Designing a minibinder against RpfC

The surface that this binder covers on the sensory/regulatory protein RpfC from Opitutae is mostly helical, with nonpolar leucine, valine and proline side chains lying among charged glutamates and arginines. The binder is a helical miniprotein of 78 residues. All complexes here are computer models, and the binding outcomes are predictions drawn from them rather than measurements.

Target sequence: MTPSVSTPLPAVAPSPTARRGLQVLYAEDLPELRQLMRLVLTPEGHDLEAVADGSLALARLQEPSARFDLLITDHHMPVMNGLDLVRAVRRLPFAGRIIVFSSELDPQVYDAYVDLRVDQVLAKPVRPAALRRLIADLFPAPAPA

Starting binder: QKLSKKEKQELFEFELKQEIKKDLIENVGGFSAKQLEILIKMVKNADFSDASEEEQIKIKLTLEVLEEIYNEQKKKEQ

Modelled complex:
């Protein structure tokens, strides 16, 4: 179930019932893509911190003050790729959700992400509407008391 | 009744564009013209059809500012 949502979802309007103000860490080596992600997520009310590779993401998650709800990482990155990053993160008390972006996956790599309980592997190119819908589905607004 | 509805909207968009310009300079001020060109293409091709009217105004203004920054950077590289 978790990584089975790799196919694009239909575009829908942003849901006002989705949780806002998520703290998001994004590992992506291309600065243009880091800036594009800021444009995609900040109108949704999320706070994005973007880093250039997996080792920087890991260092950030190891800080005692780190409070991230969501890790988004590319699979292919220099220094520390997405799979190595997720393996390291799973050794931390990280309770957030994990999304992986990949243009192509070897079945063994895909199975490794499943074993690591990644919430979603999204096929590249990732569309803003599909990503925003996935995040809203992963983080629904709390039910009224 | 100091400002019309249209004048309030124009003021809002002007102020928003200034905020966008300040933020973008901090984030992309070190980009090469090539990097800016790539980013502009990505934003133009991205599917924001799910965005609210206000968010689509922000995206439009962001593209305008990016194009301004790109043109300035391109002149510097010539």
């Amino acid at each position: 179930m978790t990584p089975s949502v790799s196919t694009p979802l239909p575009a829908v309007a942003p849901s006002p019932t989705a949780r806002r103000g998520l703290q998001v860490l994004y590992a992506e080596d291309l600065p243009e893509l880091r800036q594009l992600m800021r444009l995609v997520l900040t109108p949704e009310g999320h706070d994005l911190e973007a880093v250039a590779d997996g080792s920087l993401a890991l260092a950030r998650l190891q800080e005692p003050s780190a409070r991230f709800d969501l890790l988004i990482t590319d699979h292919h990155m220099p220094v520390m790729n997405g799979l190595d990053l997720v393996r390291a993160v799973r050794r931390l008390p990280f309770a957030g959700r994990i999304i992986v972006f990949s243009s192509e996956l070897d079945p063994q790599v895909y199975d490794a992400y499943v074993d690591l309980r990644v919430d979603q592997v999204l096929a590249k190119p990732v569309r803003p509407a599909a990503l925003r819908r996935l995040i809203a589905d992963l983080f629904p607004a709390p039910a009224p008391a | 009744q100091k400002l019309s509805k249209k004048e309030k909207q124009e003021l809002f968009e002007f102020e928003l564009k200034q905020e966008i310009k300040k933020d973008l300079i901090e984030n992309v001020g070190g980009f090469s013209a090539k990097q800016l060109e790539i980013l502009i293409k990505m934003v133009k091709n991205a599917d924001f059809s799910d965005a609210s009217e206000e968010e689509q105004i922000k995206i439009k203004l962001t593209l305008e500012v990016l194009e301004e920054i790109y043109n300035e950077q391109k002149k510097k590289e010539q």

Each mutant is made from the template, meaning the best design so far. Changes are always in the binder, and residues of RpfC are marked as the target's.

1. Is A51->W likely to strengthen binding? Yes, likely. In the loop before helix 3, the binder's alanine only grazes target R132, whereas tryptophan rests against target V40, P43 and R132. Its broad ring probably covers nonpolar surface that a methyl group cannot reach. The binder also shifts: its L39 gains contact with target E32, while its Q35 leaves that residue and its F48 leaves target V40. This mutant becomes the template.

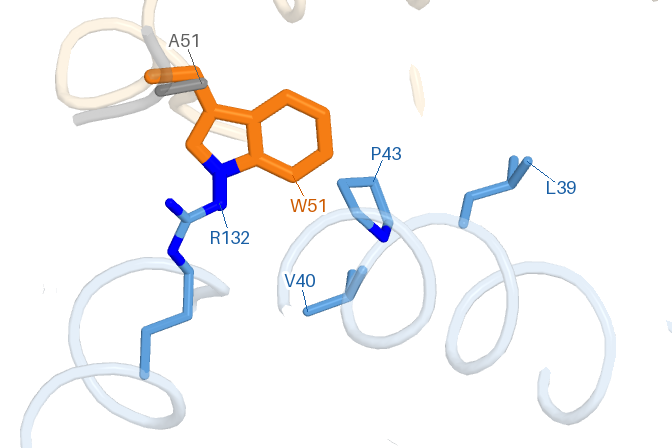
A51->W beside target L39, V40, P43 and R132, with the old side chain gray, the new one orange and target residues blue. Only one of the repeated predictions is pictured each time, with dashes for its possible hydrogen bonds; the text follows the consensus of the predictions, so the two can differ.

2. What is the expected binding outcome of L39->P, D47->Y and T62->V together? Probably much diminished binding. In the template, binder L39 in helix 2 meets target E32, Q35 and L36, loop residue D47 brushes target P128, and T62 in helix 3 lies against target L39. The mutant cannot be placed reliably on the target. Proline may disrupt helix 2, though its effect cannot be separated from the other changes. The template stays.

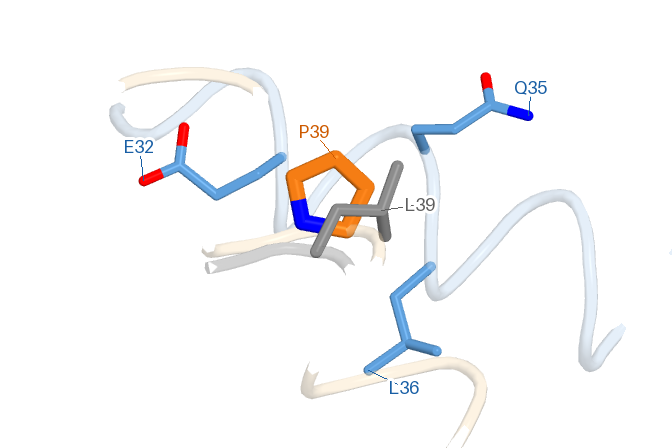
L39->P, with the mutant overlaid on the template's pose, near target E32, Q35 and L36.

3. Is the F31->W mutant predicted to be a stronger binder? Yes, stronger. In the loop between helices 1 and 2, phenylalanine lies against target P31 and E32. Tryptophan keeps those contacts and also reaches target Q35. Aromatic faces sit well against proline rings, and the larger ring system plausibly extends an existing fit. W31 joins W51 in the template.

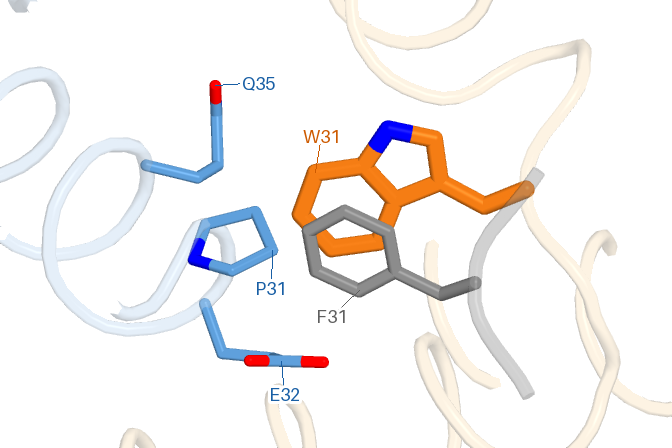
F31->W beside target P31, E32 and Q35.

4. Assuming the N27->Q mutant were built, would it beat the template at binding the target? Probably not; they are predicted to be even. Asparagine in helix 1 just grazes target Q35, while the longer glutamine rests against it and forms a hydrogen bond. A surface hydrogen bond replaces bonds to water, which may be why it brings no clear gain. The change is not kept.

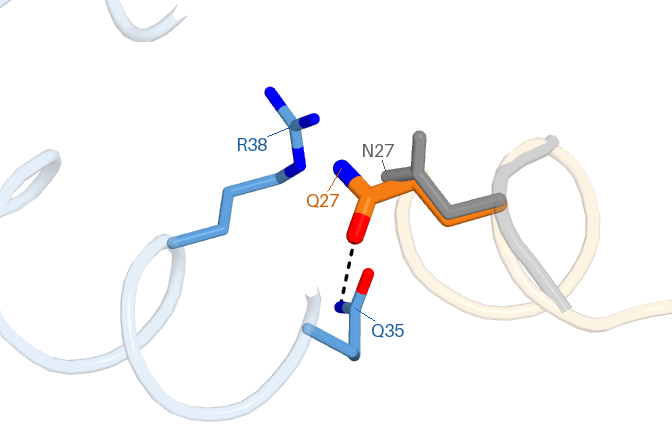
N27->Q beside target Q35 and R38.

5. What is the expected affinity change for the mutant with F12->W, M42->L and K58->Y? An increase. Position 12 in helix 1 has no lasting target contact before or after, and leucine at 42 in helix 2 meets target E32 and L33 as methionine does. In helix 3, tyrosine at 58 reaches target L9 and P43, where lysine makes no consistent contact. Binder D50 also gains a salt bridge to target R133. The new contacts offer a plausible explanation, but no single change can take the credit. All three enter the template.

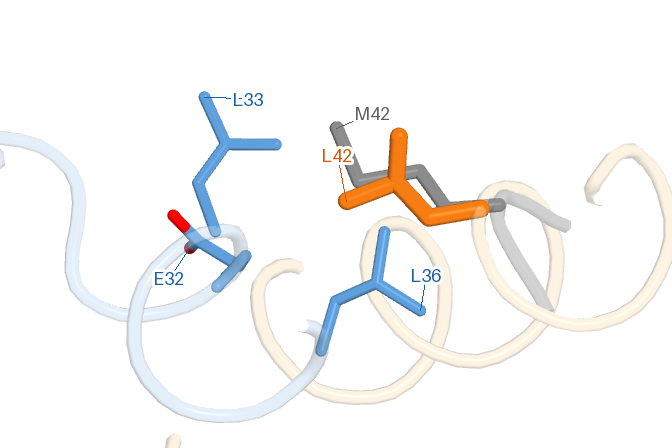
M42->L, with the old binder overlaid on the new pose, near target E32, L33 and L36.

6. What is the predicted binding consequence of Q35->H, L42->P and D50->E? Greatly reduced binding. In the template's helix 2, Q35 touches target E32 and L42 meets target E32 and L33, while loop residue D50 pairs with target R133. No dependable complex emerges for the mutant. Proline lacks the backbone hydrogen that a helix uses for bonding, making it a reasonable suspect, though the other changes may contribute. None is kept.

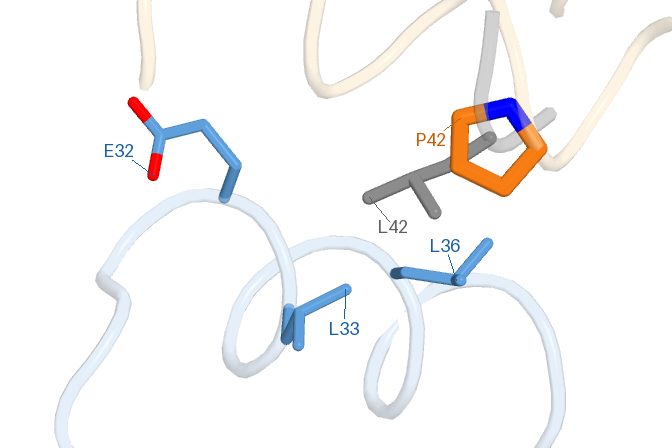
L42->P beside target E32, L33 and L36.

7. Are W31->N, Q35->K and I38->Y likely to strengthen binding? No, they are expected to weaken it greatly. All three template residues touch target E32, and W31 also covers target P31 and Q35. The mutant's position on the target is uncertain, so its contacts cannot be read. Losing the large loop ring while adding bulk to helix 2 may spoil the fit, even though lysine could in principle pair with a glutamate. The template stands.

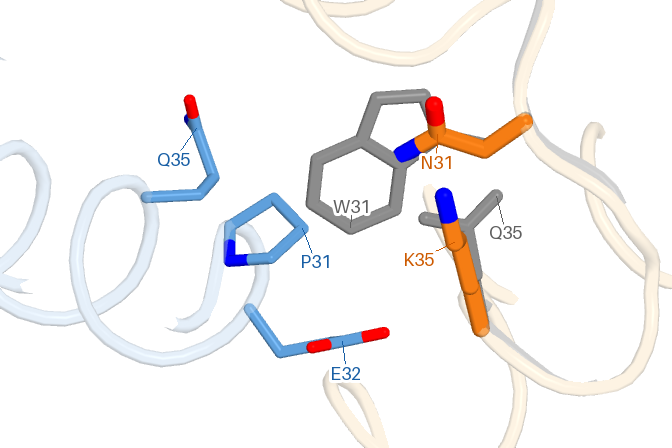
W31->N and Q35->K, with the mutant overlaid on the template's pose, near target P31, E32 and Q35.

8. What is the expected binding outcome of L42->R? Probably severely diminished binding. Leucine in helix 2 sits against target E32 and L33, and replacing it is enough to leave the model without a convincing arrangement. The nearby glutamate might seem to invite arginine, but the site accepts methionine and leucine. This suggests that it needs a nonpolar side chain and cannot accommodate a long, charged one. L42 stays.

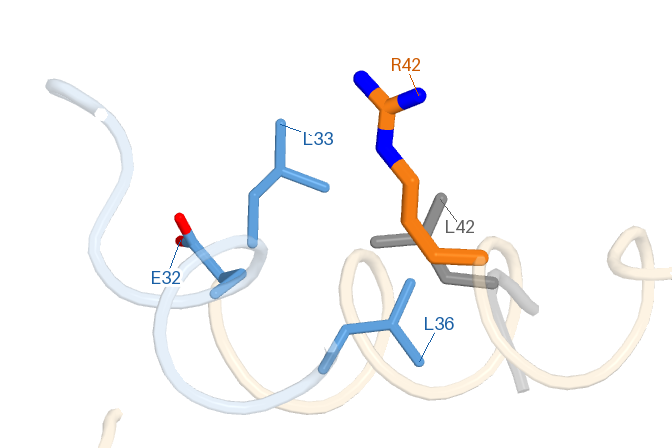
L42->R beside target E32, L33 and L36.

9. Is the mutant with L39->H, D50->G and Y58->P a stronger binder? No, it is predicted to be far weaker. In the template, L39 lies against target E32, Q35 and L36, D50 pairs with target R133, and Y58 meets target L9 and P43. The mutant has no trustworthy placement. A more polar side chain in helix 2, a lost loop charge and a proline in helix 3 could each be responsible. All are discarded.

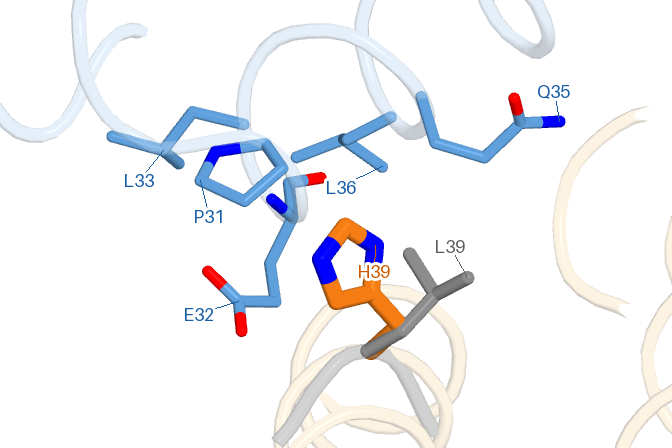
L39->H, with the mutant overlaid on the template's pose, near target P31, E32, L33, Q35 and L36.

10. If the N27->Y mutant were built, would it beat the template at binding the target? Probably not; it is expected to fall short. Asparagine in helix 1 lightly touches target Q35 and R38, whereas tyrosine settles against target R38. An aromatic ring beside arginine is often favorable, so the contacts do not explain the decline. The template keeps N27.

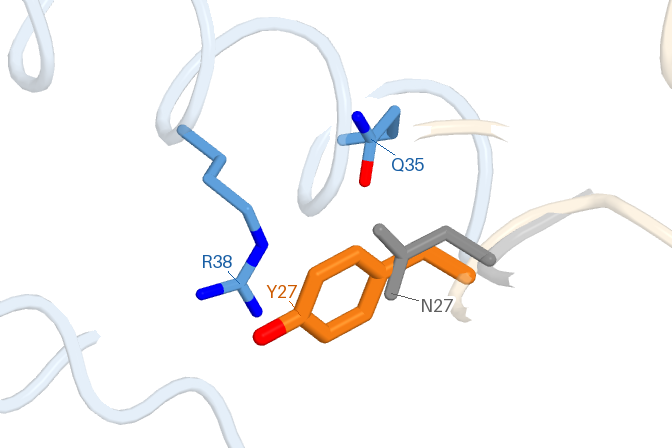
N27->Y beside target Q35 and R38.

11. What affinity change is expected for N27->Q, now that the template carries W12, L42 and Y58? None to speak of. This time glutamine only skims target Q35 and R38, as asparagine does, and binder L16 loses contact with target L9. The two amides appear roughly interchangeable here, since the outcome is neutral in both backgrounds. The template is unchanged.

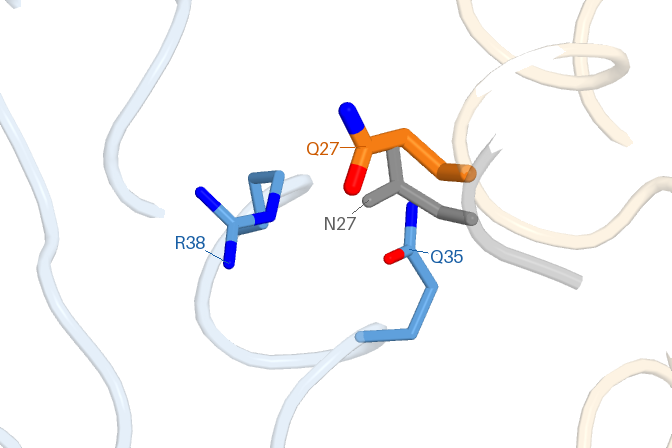
N27->Q beside target Q35 and R38.

12. What is the predicted consequence of E55->H for binding? Reduced binding. Glutamate in helix 3 lies against target P43 and forms a salt bridge with target R132. Histidine keeps the proline contact and forms a hydrogen bond to target E44, but the salt bridge is gone, as is the one between binder D50 and target R133. The new bond probably cannot make up for the lost charge pairing. E55 stays.

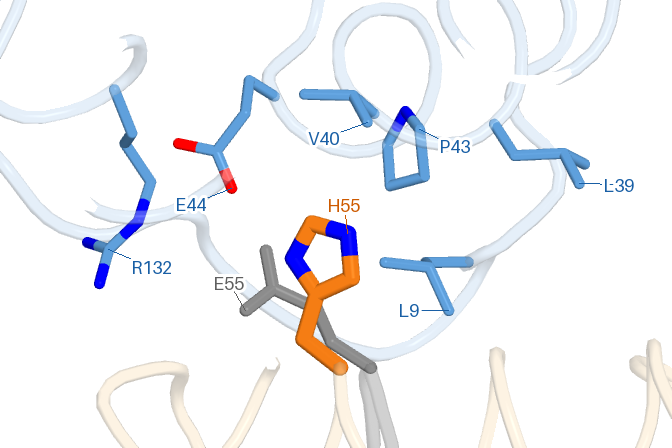
E55->H beside target L9, L39, V40, P43, E44 and R132.

13. Are D23->K, Q35->D and L39->F likely to strengthen binding? No, a large loss is predicted. In the template, D23 in helix 1 grazes target Q35, binder Q35 touches target E32, and binder L39 meets target E32, Q35 and L36. The mutant yields no reliable bound structure. Aspartate might repel target E32 and phenylalanine might crowd the leucine's site, but neither effect is isolated from the charge reversal at 23. None is carried forward.

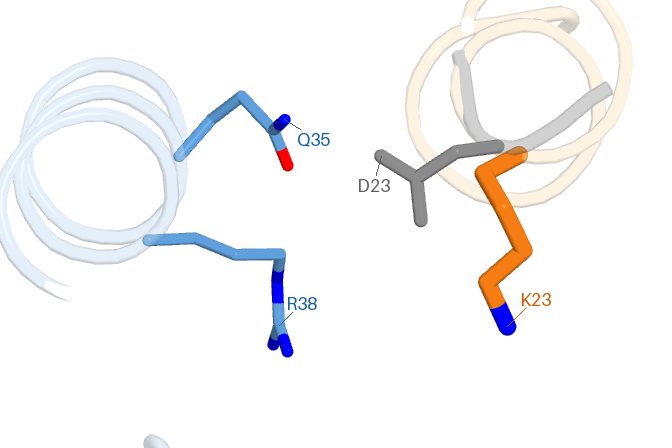
D23->K, with the mutant overlaid on the template's pose, near target Q35 and R38.

14. What binding outcome is expected from L24->S, N27->D and A46->F? Probably greatly diminished binding. In helix 1, serine loses leucine's light touch on target Q35, while aspartate at 27 turns a glancing contact with that glutamine into a closer, hydrogen-bonded one. At loop position 46, phenylalanine keeps alanine's contact with target P128 and adds target V40. Elsewhere, binder L16 leaves target L9, F48 leaves target P128, and D50 loses its salt bridge to target R133. The bulky ring may displace its own loop, or serine may loosen the binder's fold. The template stays.

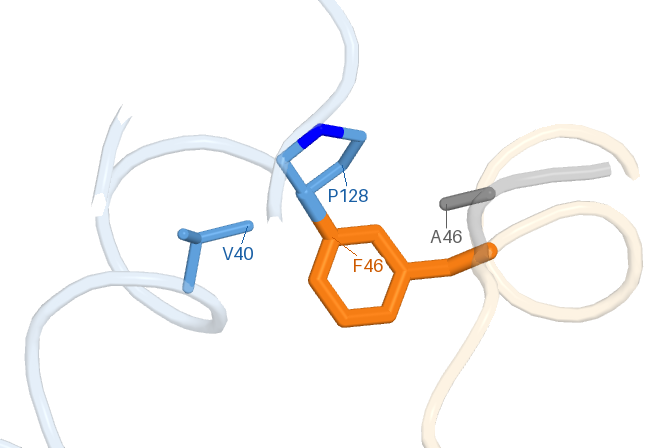
A46->F beside target V40 and P128.

15. Is the Y58->M mutant a stronger binder? No, it is predicted to bind about as well. Tyrosine in helix 3 meets target L9 and P43, while methionine retains only the proline contact. The binder shifts, and its L16 also leaves target L9. This suggests that contact with target L9 is dispensable and that position 58 need not be aromatic. The template retains Y58.

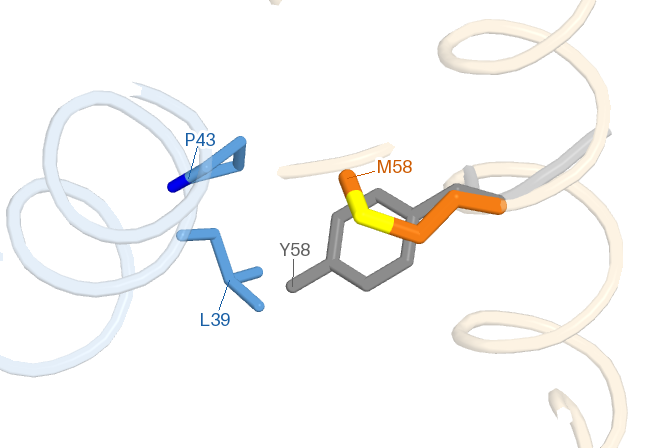
Y58->M, with the old binder overlaid on the new pose, near target L39 and P43.

16. Assuming the E54->V mutant were built, would it beat the template at binding the target? Probably not; it is predicted to fall short. Glutamate in helix 3 only brushes target V12, and valine makes no lasting contact. Binder D50 also loses its salt bridge to target R133. The cost may be indirect, since valine is less suited to helices and could disturb the neighboring loop. The change is dropped.

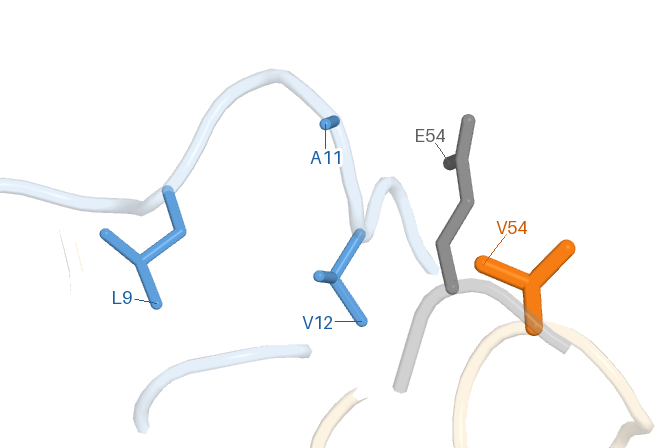
E54->V beside target L9, A11 and V12.

The best design overall is mutant 5, which carries F12->W, F31->W, M42->L, A51->W and K58->Y. It is predicted to bind far better than the starting design, and its interface is modeled with confidence.

Final binder: QKLSKKEKQELWEFELKQEIKKDLIENVGGWSAKQLEILIKLVKNADFSDWSEEEQIYIKLTLEVLEEIYNEQKKKEQ

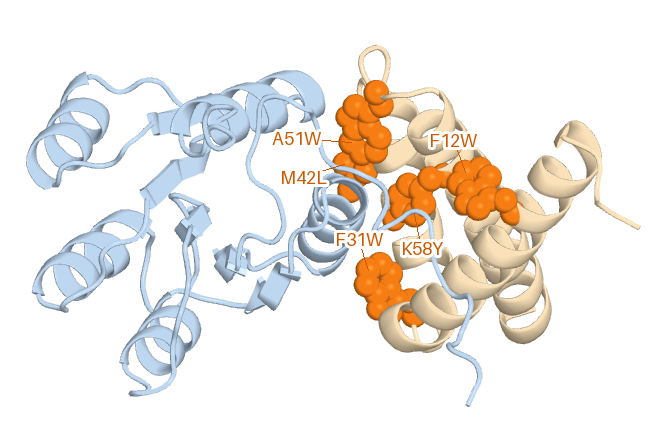
The whole final complex, with the target pale blue, the binder pale orange and the side chains that differ from the start as orange spheres.

For this target, the predictions favor large aromatic side chains in the binder's loops: W31 against target P31, E32 and Q35, and W51 against target V40, P43, P128 and R132. Each helps as a single change. In helix 2, they favor medium-sized nonpolar residues, with L39 and L42 together covering target E32, L33, Q35 and L36, although the evidence at 39 comes only from combined changes. At position 58, either tyrosine or methionine serves against target P43.

The predictions also favor acidic residues facing the target's arginines. In the final model, binder D47 pairs with target R127, D50 with target R133 and E55 with target R132. Every mutant seen to lose the bridge to target R133 fares worse, though that loss never occurs in isolation. The single changes to avoid are arginine at 42, tyrosine at 27, valine at 54 and histidine at 55. Prolines in the contacting helices are also suspect, and an added hydrogen bond from position 27 brings no predicted gain.